Q: What surface does this nanobody cover on its target, a DUF3263 domain-containing protein from Microbacterium?

A: A mostly helical one, with a patch of hydrophobic side chains bordered by glutamates and a glycine-containing loop. Structures and outcomes alike come from computer prediction, with nothing measured in a lab.

Q: The target sequence is: MPAPTVQQLLDFEAAHADGLGDIEGEIRRMLGIPPARYFQLLMRAAATMEGQAHDAITAHRILRQIATSRATAAPSPGRAGPRGARS

The starting nanobody is: QVQLQESGGGLVQAGGSLRLSCAASGGTFILYDIGWFRQAPGKEREFVAASSAIDGSTYYADSVRGRFTISRDNAKNTVYLEMNSLKPEDTAVYYCAARRPFLGPPSPPERYHFWGQGTQVTVSS

Backbone model:
């Protein structure tokens, strides 16, 4: 089976953005891929120019949360290495 | 499909500590944001803390920041809430909840589809 396109991934994400229902079941049923694979592909799709041109609102929502997670994870206590630029 | 069960509640004196556990079964645990909420009698359900599925990033309500620590053990399908320096104002039923990732801020409870039964925490003076 072909992998979902960038457009298919973002369209699915937009349709399920209210947080209701069993997302794992819907991913398997509608996209035919494992749920973990869906989220990996979704993050890549949101980062592409093609994905942002297709659905900027959904793509930027995903990118914003990825950026927030990186910022939260980076300031581990006792780590002084290359992340000092964040202070 | 995900089922959540809280444990570890009880009675503790002010200044004391408790650790709550939220054990998940069914579903694929690592995909879910896990949040802790609490509800005191006569009050609205209140966000306490959350752990993001993306990388385990943590979020805290201002009222608990510095006193509570959320942690996540994906091998055990469990999220913990370590509660230190407890105050009578922390008395509530504590609920864990799960939601899909990428829903934005973790505080609105209406974004969480799966809920545990709750565990009572009572902090005496």
């Amino acid at each position: 089976m072909p992998a979902p396109t960038v457009q298919q991934l973002l369209d699915f994400e937009a349709a399920h953005a209210d947080g209701l229902g069993d997302i794992e079941g819907e991913i398997r049923r509608m996209l035919g891929i494992p749920p973990a694979r869906y989220f990996q592909l979704l993050m890549r799709a949101a980062a592409t120019m093609e994905g942002q041109a297709h659905d900027a609102i959904t793509a930027h929502r995903i990118l914003r949360q990825i950026a927030t997670s990186r910022a939260t994870a980076a300031p581990s206590p006792g780590r002084a290495g290359p992340r000092g630029a964040r202070s | 499909q995900v089922q959540l069960q809280e444990s570890g509640g009880g009675l503790v004196q002010a200044g004391g500590s408790l650790r709550l556990s939220c054990a998940a079964s069914g579903g694929t645990f690592i995909l879910y944001d896990i949040g802790w909420f609490r509800q005191a009698p006569g009050k609205e359900r209140e966000f306490v803390a959350a752990s993001s599925a993306i990388d385990g990033s943590t979020y805290y309500a201002d009222s608990v920041r510095g006193r509570f620590t959320i942690s996540r053990d994906n091998a055990k399908n469990t999220v913990y809430l370590e509660m230190n320096s407890l105050k009578p104002e922390d008395t509530a039923v504590y609920y864990c909840a799960a939601r899909r990732p990428f829903l934005g801020p973790p505080s609105p409870p209406e974004r969480y589809h799966f809920w545990g039964q709750g565990t009572q925490v009572t902090v005496s003076s």

Numbering runs sequentially along each chain, without an antibody scheme. Each mutant is made from and compared with the reference, the best design so far. What does Thr28Glu in the binder's CDR1 do?

A: The modelled interface deteriorates sharply. Thr28 hydrogen bonds to target Glu24 through both side chain and backbone, whereas the mutant cannot be placed reliably. Repulsion between the two glutamates is a plausible cause.

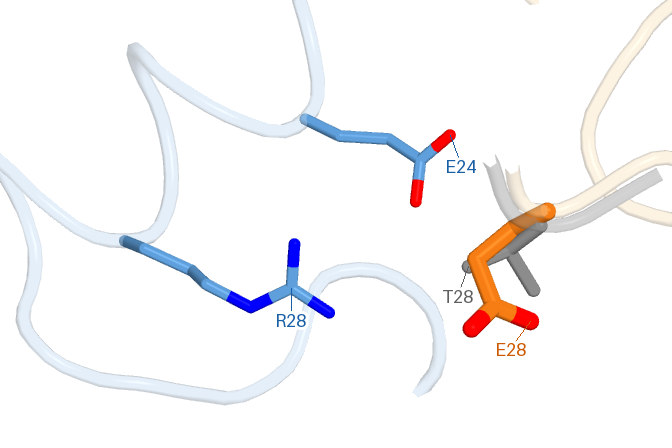
Thr28Glu laid onto the earlier pose, with the old side chain gray, the new one orange, and target Glu24 and Arg28 blue. These views use one predicted model apiece and draw its polar contacts as dashes; the text goes by what most predictions agree on, which may be fewer bonds.

Q: And Leu103Pro in CDR3?

A: It brings a large deterioration. Leu103 rests against target Ala17 and Gly19, and with proline no dependable binding arrangement emerges. Proline's constrained backbone may distort the loop.

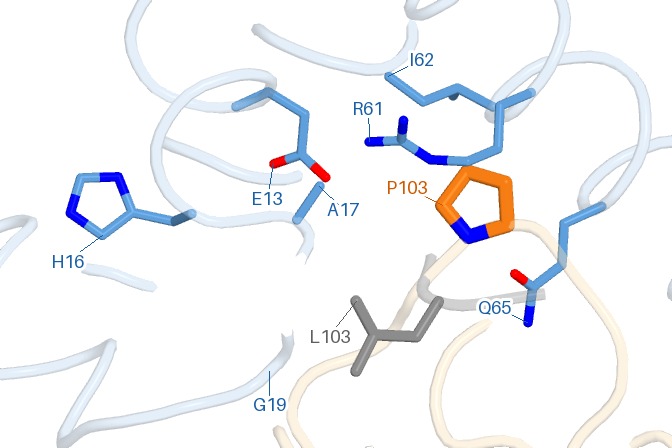
Leu103Pro laid onto the earlier pose, near target Ala17, Gly19 and Gln65.

Q: What about Tyr59Arg in CDR2?

A: The modelled interface deteriorates. The tyrosine lies against target Thr68, while arginine finds no lasting partner, perhaps because its flexible chain settles less readily than a ring.

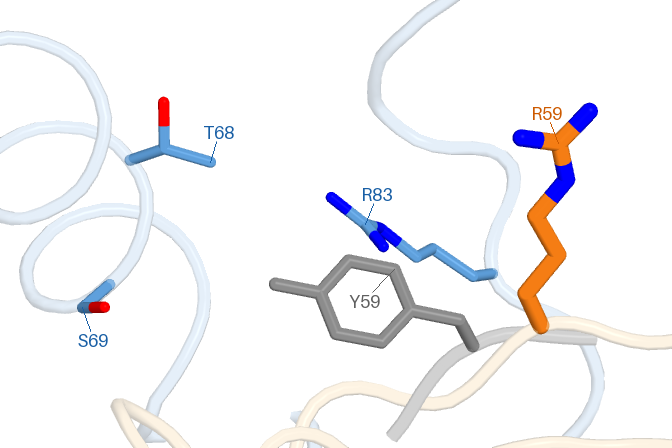
Tyr59Arg with target Thr68, Ser69 and Arg83.

Q: How does Arg100Trp in CDR3 fare?

A: This mutant's modelled interface deteriorates too. Arg100 forms a salt bridge with target Glu13, hydrogen bonds to the His16 backbone and touches Gly19 and Ile23. With tryptophan the pose is uncertain, and losing the charge pairing probably contributes.

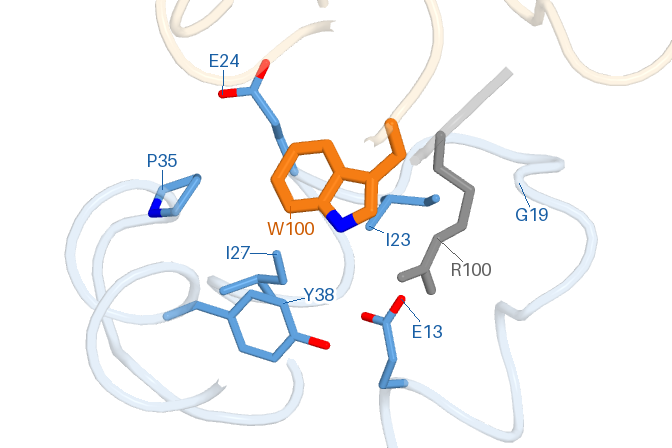
Arg100Trp with target Glu13, Gly19 and Ile23.

Q: Back in CDR1, what does Thr28Leu do?

A: The modelled interface deteriorates greatly, leaving no trustworthy pose. Leucine is uncharged, so repulsion cannot explain both mutants here. Each removes the hydroxyl that bonds to target Glu24 and adds bulk, which suggests that a small hydrogen bond donor suits this spot.

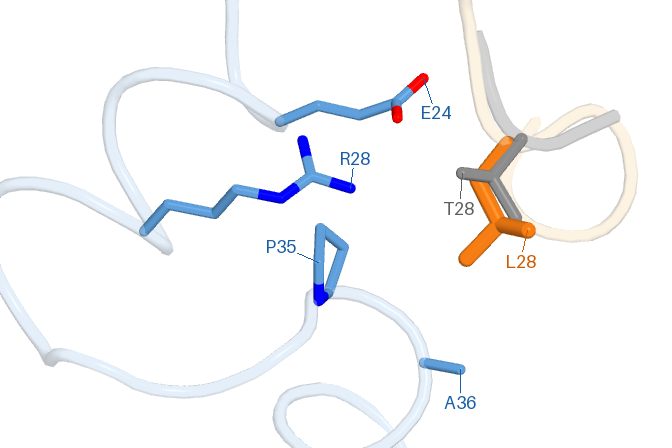
Thr28Leu with target Glu24, Arg28, Pro35 and Ala36.

Q: And Leu31Ile, in the same loop?

A: The modelled interface improves greatly, and this mutant becomes the reference. Both side chains touch target Glu24, Pro35, Ala36 and Phe39. The binder shifts, losing its Ile54 contact with target Gln65 and its Phe102 backbone bond to target Arg61. Isoleucine branches closer to the backbone and may fit more snugly, but the contacts alone do not explain the gain.

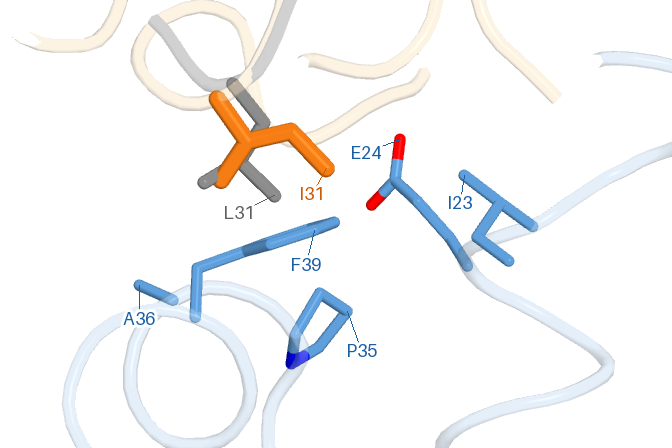
Leu31Ile with target Glu24, Pro35, Ala36 and Phe39.

Q: With Ile31 in place, what does His113Lys in CDR3 do?

A: The modelled interface holds about level, so the reference stays. Histidine touches target Gly21 and bonds to its backbone. Lysine bonds to the backbones of both Leu20 and Gly21 and leans on Leu20, while binder Ser57 gains a bond to target Ser69. Extra hydrogen bonds need not bring a predicted benefit.

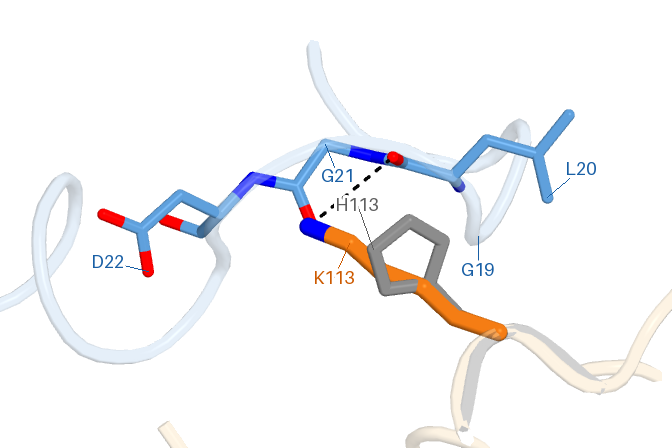
His113Lys with target Leu20 and Gly21, the old binder laid onto the new pose.

Q: What happens with Arg100Tyr?

A: The modelled interface deteriorates. Tyrosine touches target Gly19, Ile23 and Glu24 and bonds to the backbones of the latter two, but the links to Glu13 and His16 disappear. As the pose shifts, binder Thr28 and Phe102 gain bonds to target Arg28 and Arg61 respectively, and binder His113 trades target Gly21 for Gly19. Both aromatic replacements fall short, which points to the value of the salt bridge.

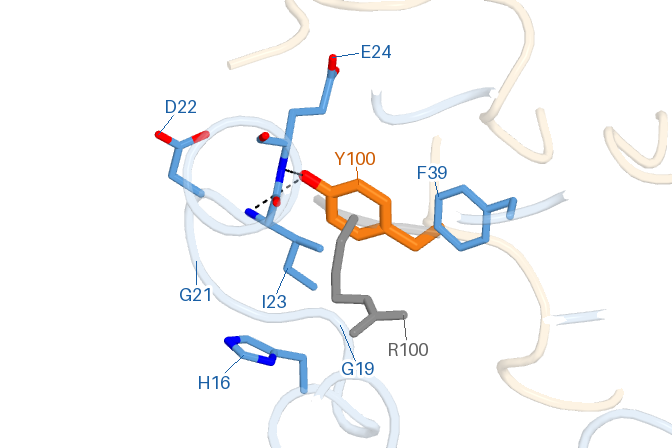
Arg100Tyr with target His16, Gly19, Ile23 and Glu24.

Q: And Phe102Leu, also in CDR3?

A: The modelled interface comes out much the same, and the mutation is not kept. Phe102 nestles among target Phe39, Leu42, Met43, Ile62, Gln65 and Ile66, whereas leucine makes only a backbone bond to Gln65. The pose moves, and binder Arg100 swaps target Ile23 for Phe39. Why so much lost packing costs so little is unclear.

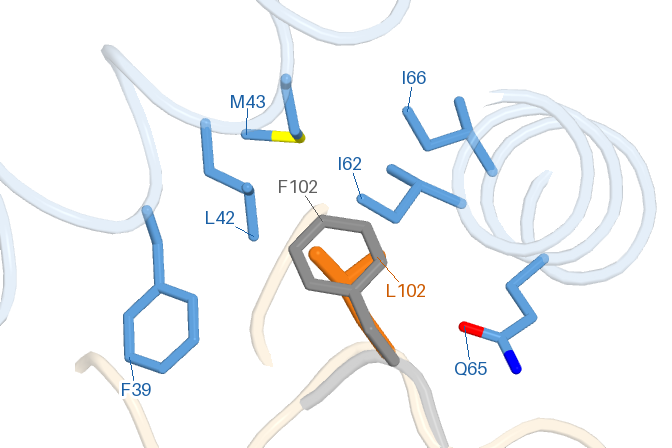
Phe102Leu with target Phe39, Leu42, Met43, Ile62 and Gln65, the old binder laid onto the new pose.

Q: Next door, what does Pro101Val do?

A: It makes the modelled interface deteriorate. Valine still touches target Phe39, as proline does, but the binder shifts, losing Arg100's contact with target Gly19 and His113's bond to target Gly21. Proline may hold the loop in a useful shape.

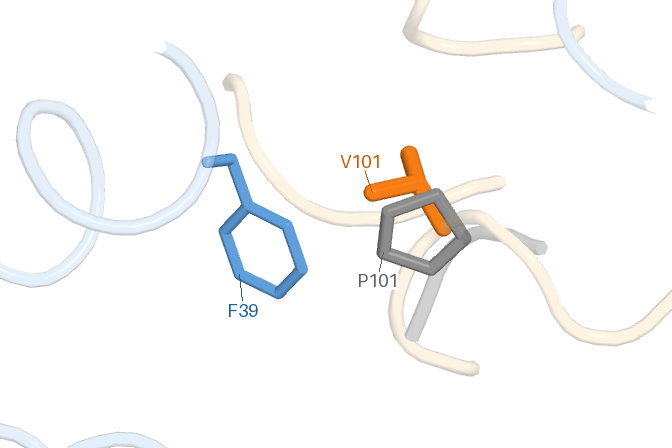
Pro101Val with target Phe39, the old binder laid onto the new pose.

Q: How about Tyr32Ile in CDR1?

A: A steep deterioration follows. Tyr32 both lies against target Glu24 and hydrogen bonds to it. The mutant has no reliable placement, possibly because isoleucine's side chain cannot supply that bond.

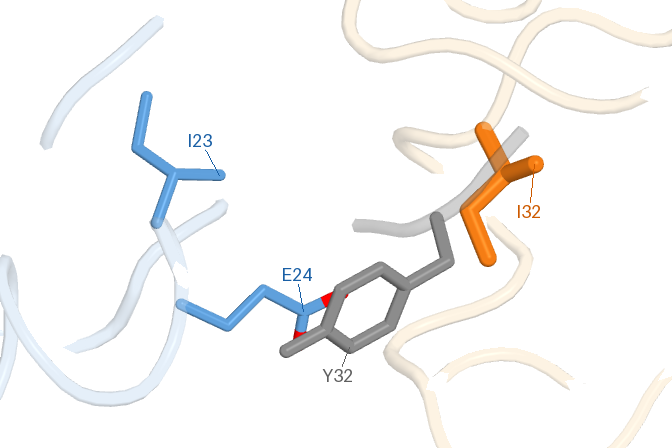
Tyr32Ile with target Ile23 and Glu24.

Q: What does Pro101Arg give?

A: The modelled interface deteriorates severely. Arginine keeps the contact with target Phe39, so the contacts offer no explanation. As with valine, the loop may miss proline's rigidity, and a charge beside the hydrophobic patch could add to the cost.

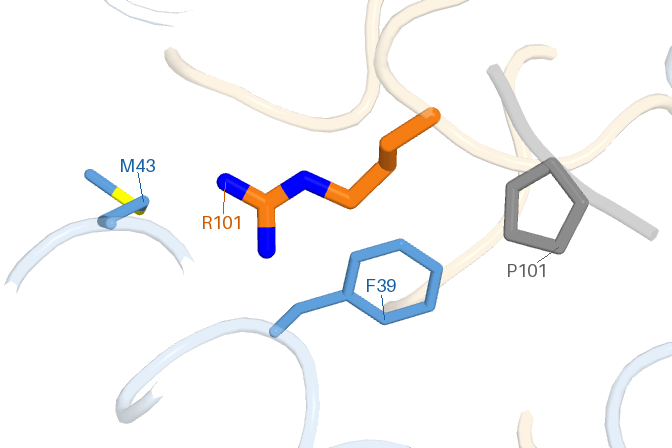
Pro101Arg with target Phe39 and Met43.

Q: And Gly27His in CDR1?

A: Here the modelled interface deteriorates heavily. Gly27 only grazes target Glu24, yet histidine leaves the binder without a credible pose. The loop may need glycine's small size or its unusual backbone freedom.

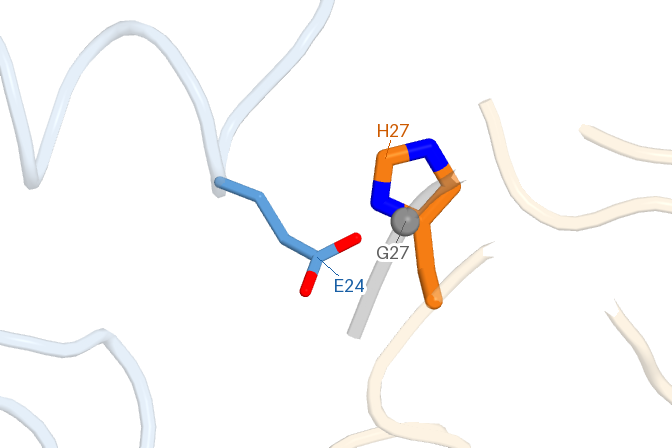
Gly27His with target Glu24.

Q: What about Tyr32Val?

A: The deterioration is again large, and the binder's position is uncertain. Like isoleucine, valine lacks the ring and hydroxyl that meet target Glu24, so hydrophobicity alone seems insufficient. Neither mutant separates the ring's contribution from the hydroxyl's.

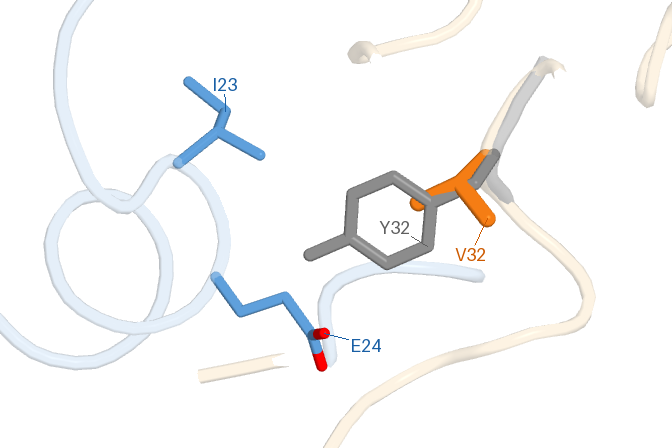
Tyr32Val laid onto the earlier pose, near target Ile23 and Glu24.

Q: How does His113Leu compare with the reference?

A: The modelled interface improves, making this the new reference, with Ile31 retained. Leucine gives up the hydrogen bond to target Gly21 but still rests against that residue. In the shifted pose, binder Ile30 gains contact with target Ala36, and binder Ser57 with target Ser69. Since lysine adds bonds here without benefit, the gain may come from how the whole binder sits.

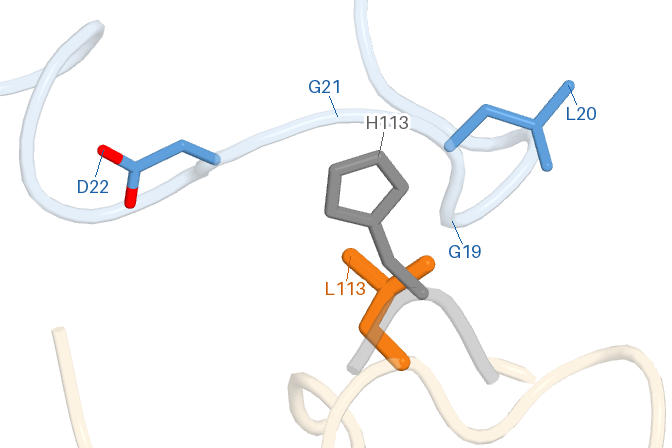
His113Leu with target Gly19, Leu20, Gly21 and Asp22.

Q: From there, what does Ile31Lys do?

A: The modelled interface deteriorates drastically. Ile31 sits against target Glu24, Pro35, Ala36 and Phe39, while the lysine mutant finds no convincing arrangement. Although lysine could in principle pair with Glu24, this largely nonpolar site probably accommodates a charge poorly.

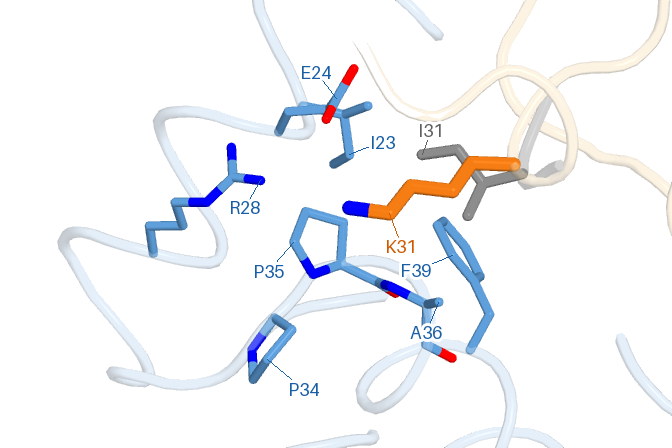
Ile31Lys laid onto the earlier pose, near target Glu24, Pro35, Ala36 and Phe39.

Q: And Asp55Leu in CDR2?

A: The modelled interface improves, and the mutation joins the reference. Aspartate only hydrogen bonds to target Ser69. Leucine lies along Gln65, Ile66 and Ser69 and bonds to Ser69 through its backbone. That nonpolar coverage of the helix apparently outweighs the losses: binder Ser57's bond to the target Ser69 backbone, Phe102's contact with target Ile66, and Leu103's backbone bond to target Gln65.

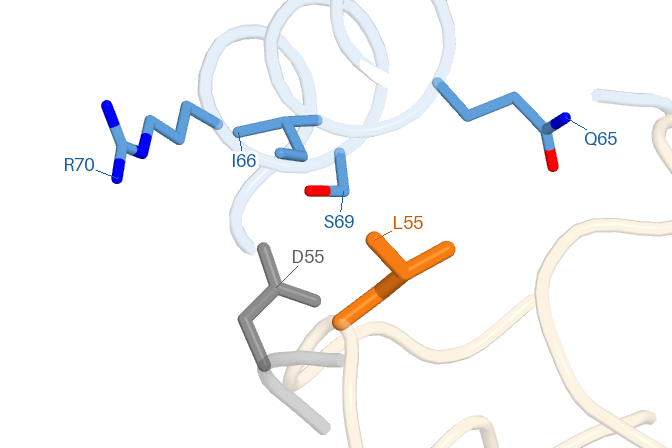
Asp55Leu with target Gln65, Ile66, Ser69 and Arg70.

Q: Which design is best overall?

A: The one carrying Leu31Ile, Asp55Leu and His113Leu. Its modelled interface is greatly improved over the start and is predicted with confidence. Its sequence is: QVQLQESGGGLVQAGGSLRLSCAASGGTFIIYDIGWFRQAPGKEREFVAASSAILGSTYYADSVRGRFTISRDNAKNTVYLEMNSLKPEDTAVYYCAARRPFLGPPSPPERYLFWGQGTQVTVSS

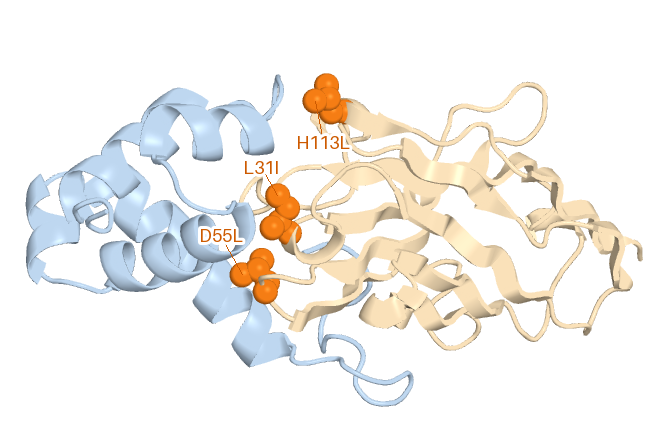
The final complex, with the target pale blue, the binder pale orange and the side chains that differ from the start as orange spheres.

Q: So what does this target want from a binder?

A: In CDR1, the predictions favor hydrogen bond donors around target Glu24, supplied by Thr28 and Tyr32, with glycine kept at 27. They prefer isoleucine at 31, against target Pro35, Ala36 and Phe39.

In CDR3, they favor Arg100 paired with target Glu13, Pro101 against target Phe39, and Leu103 beside target Gly19. Phe102 covers the hydrophobic patch, although leucine does about as well. Leucine is also favored at binder position 55, along the target helix bearing Ile66, and at 113, beside target Gly21.

They disfavor replacing the hydroxyl-bearing residues at 28 and 32 with aliphatic ones, putting glutamate at 28, lysine at 31 or arginine at 59, and exchanging Arg100 for an aromatic residue. Mutations likely to reshape a loop, such as removing Gly27 or Pro101 or adding proline at 103, also fare poorly in the models.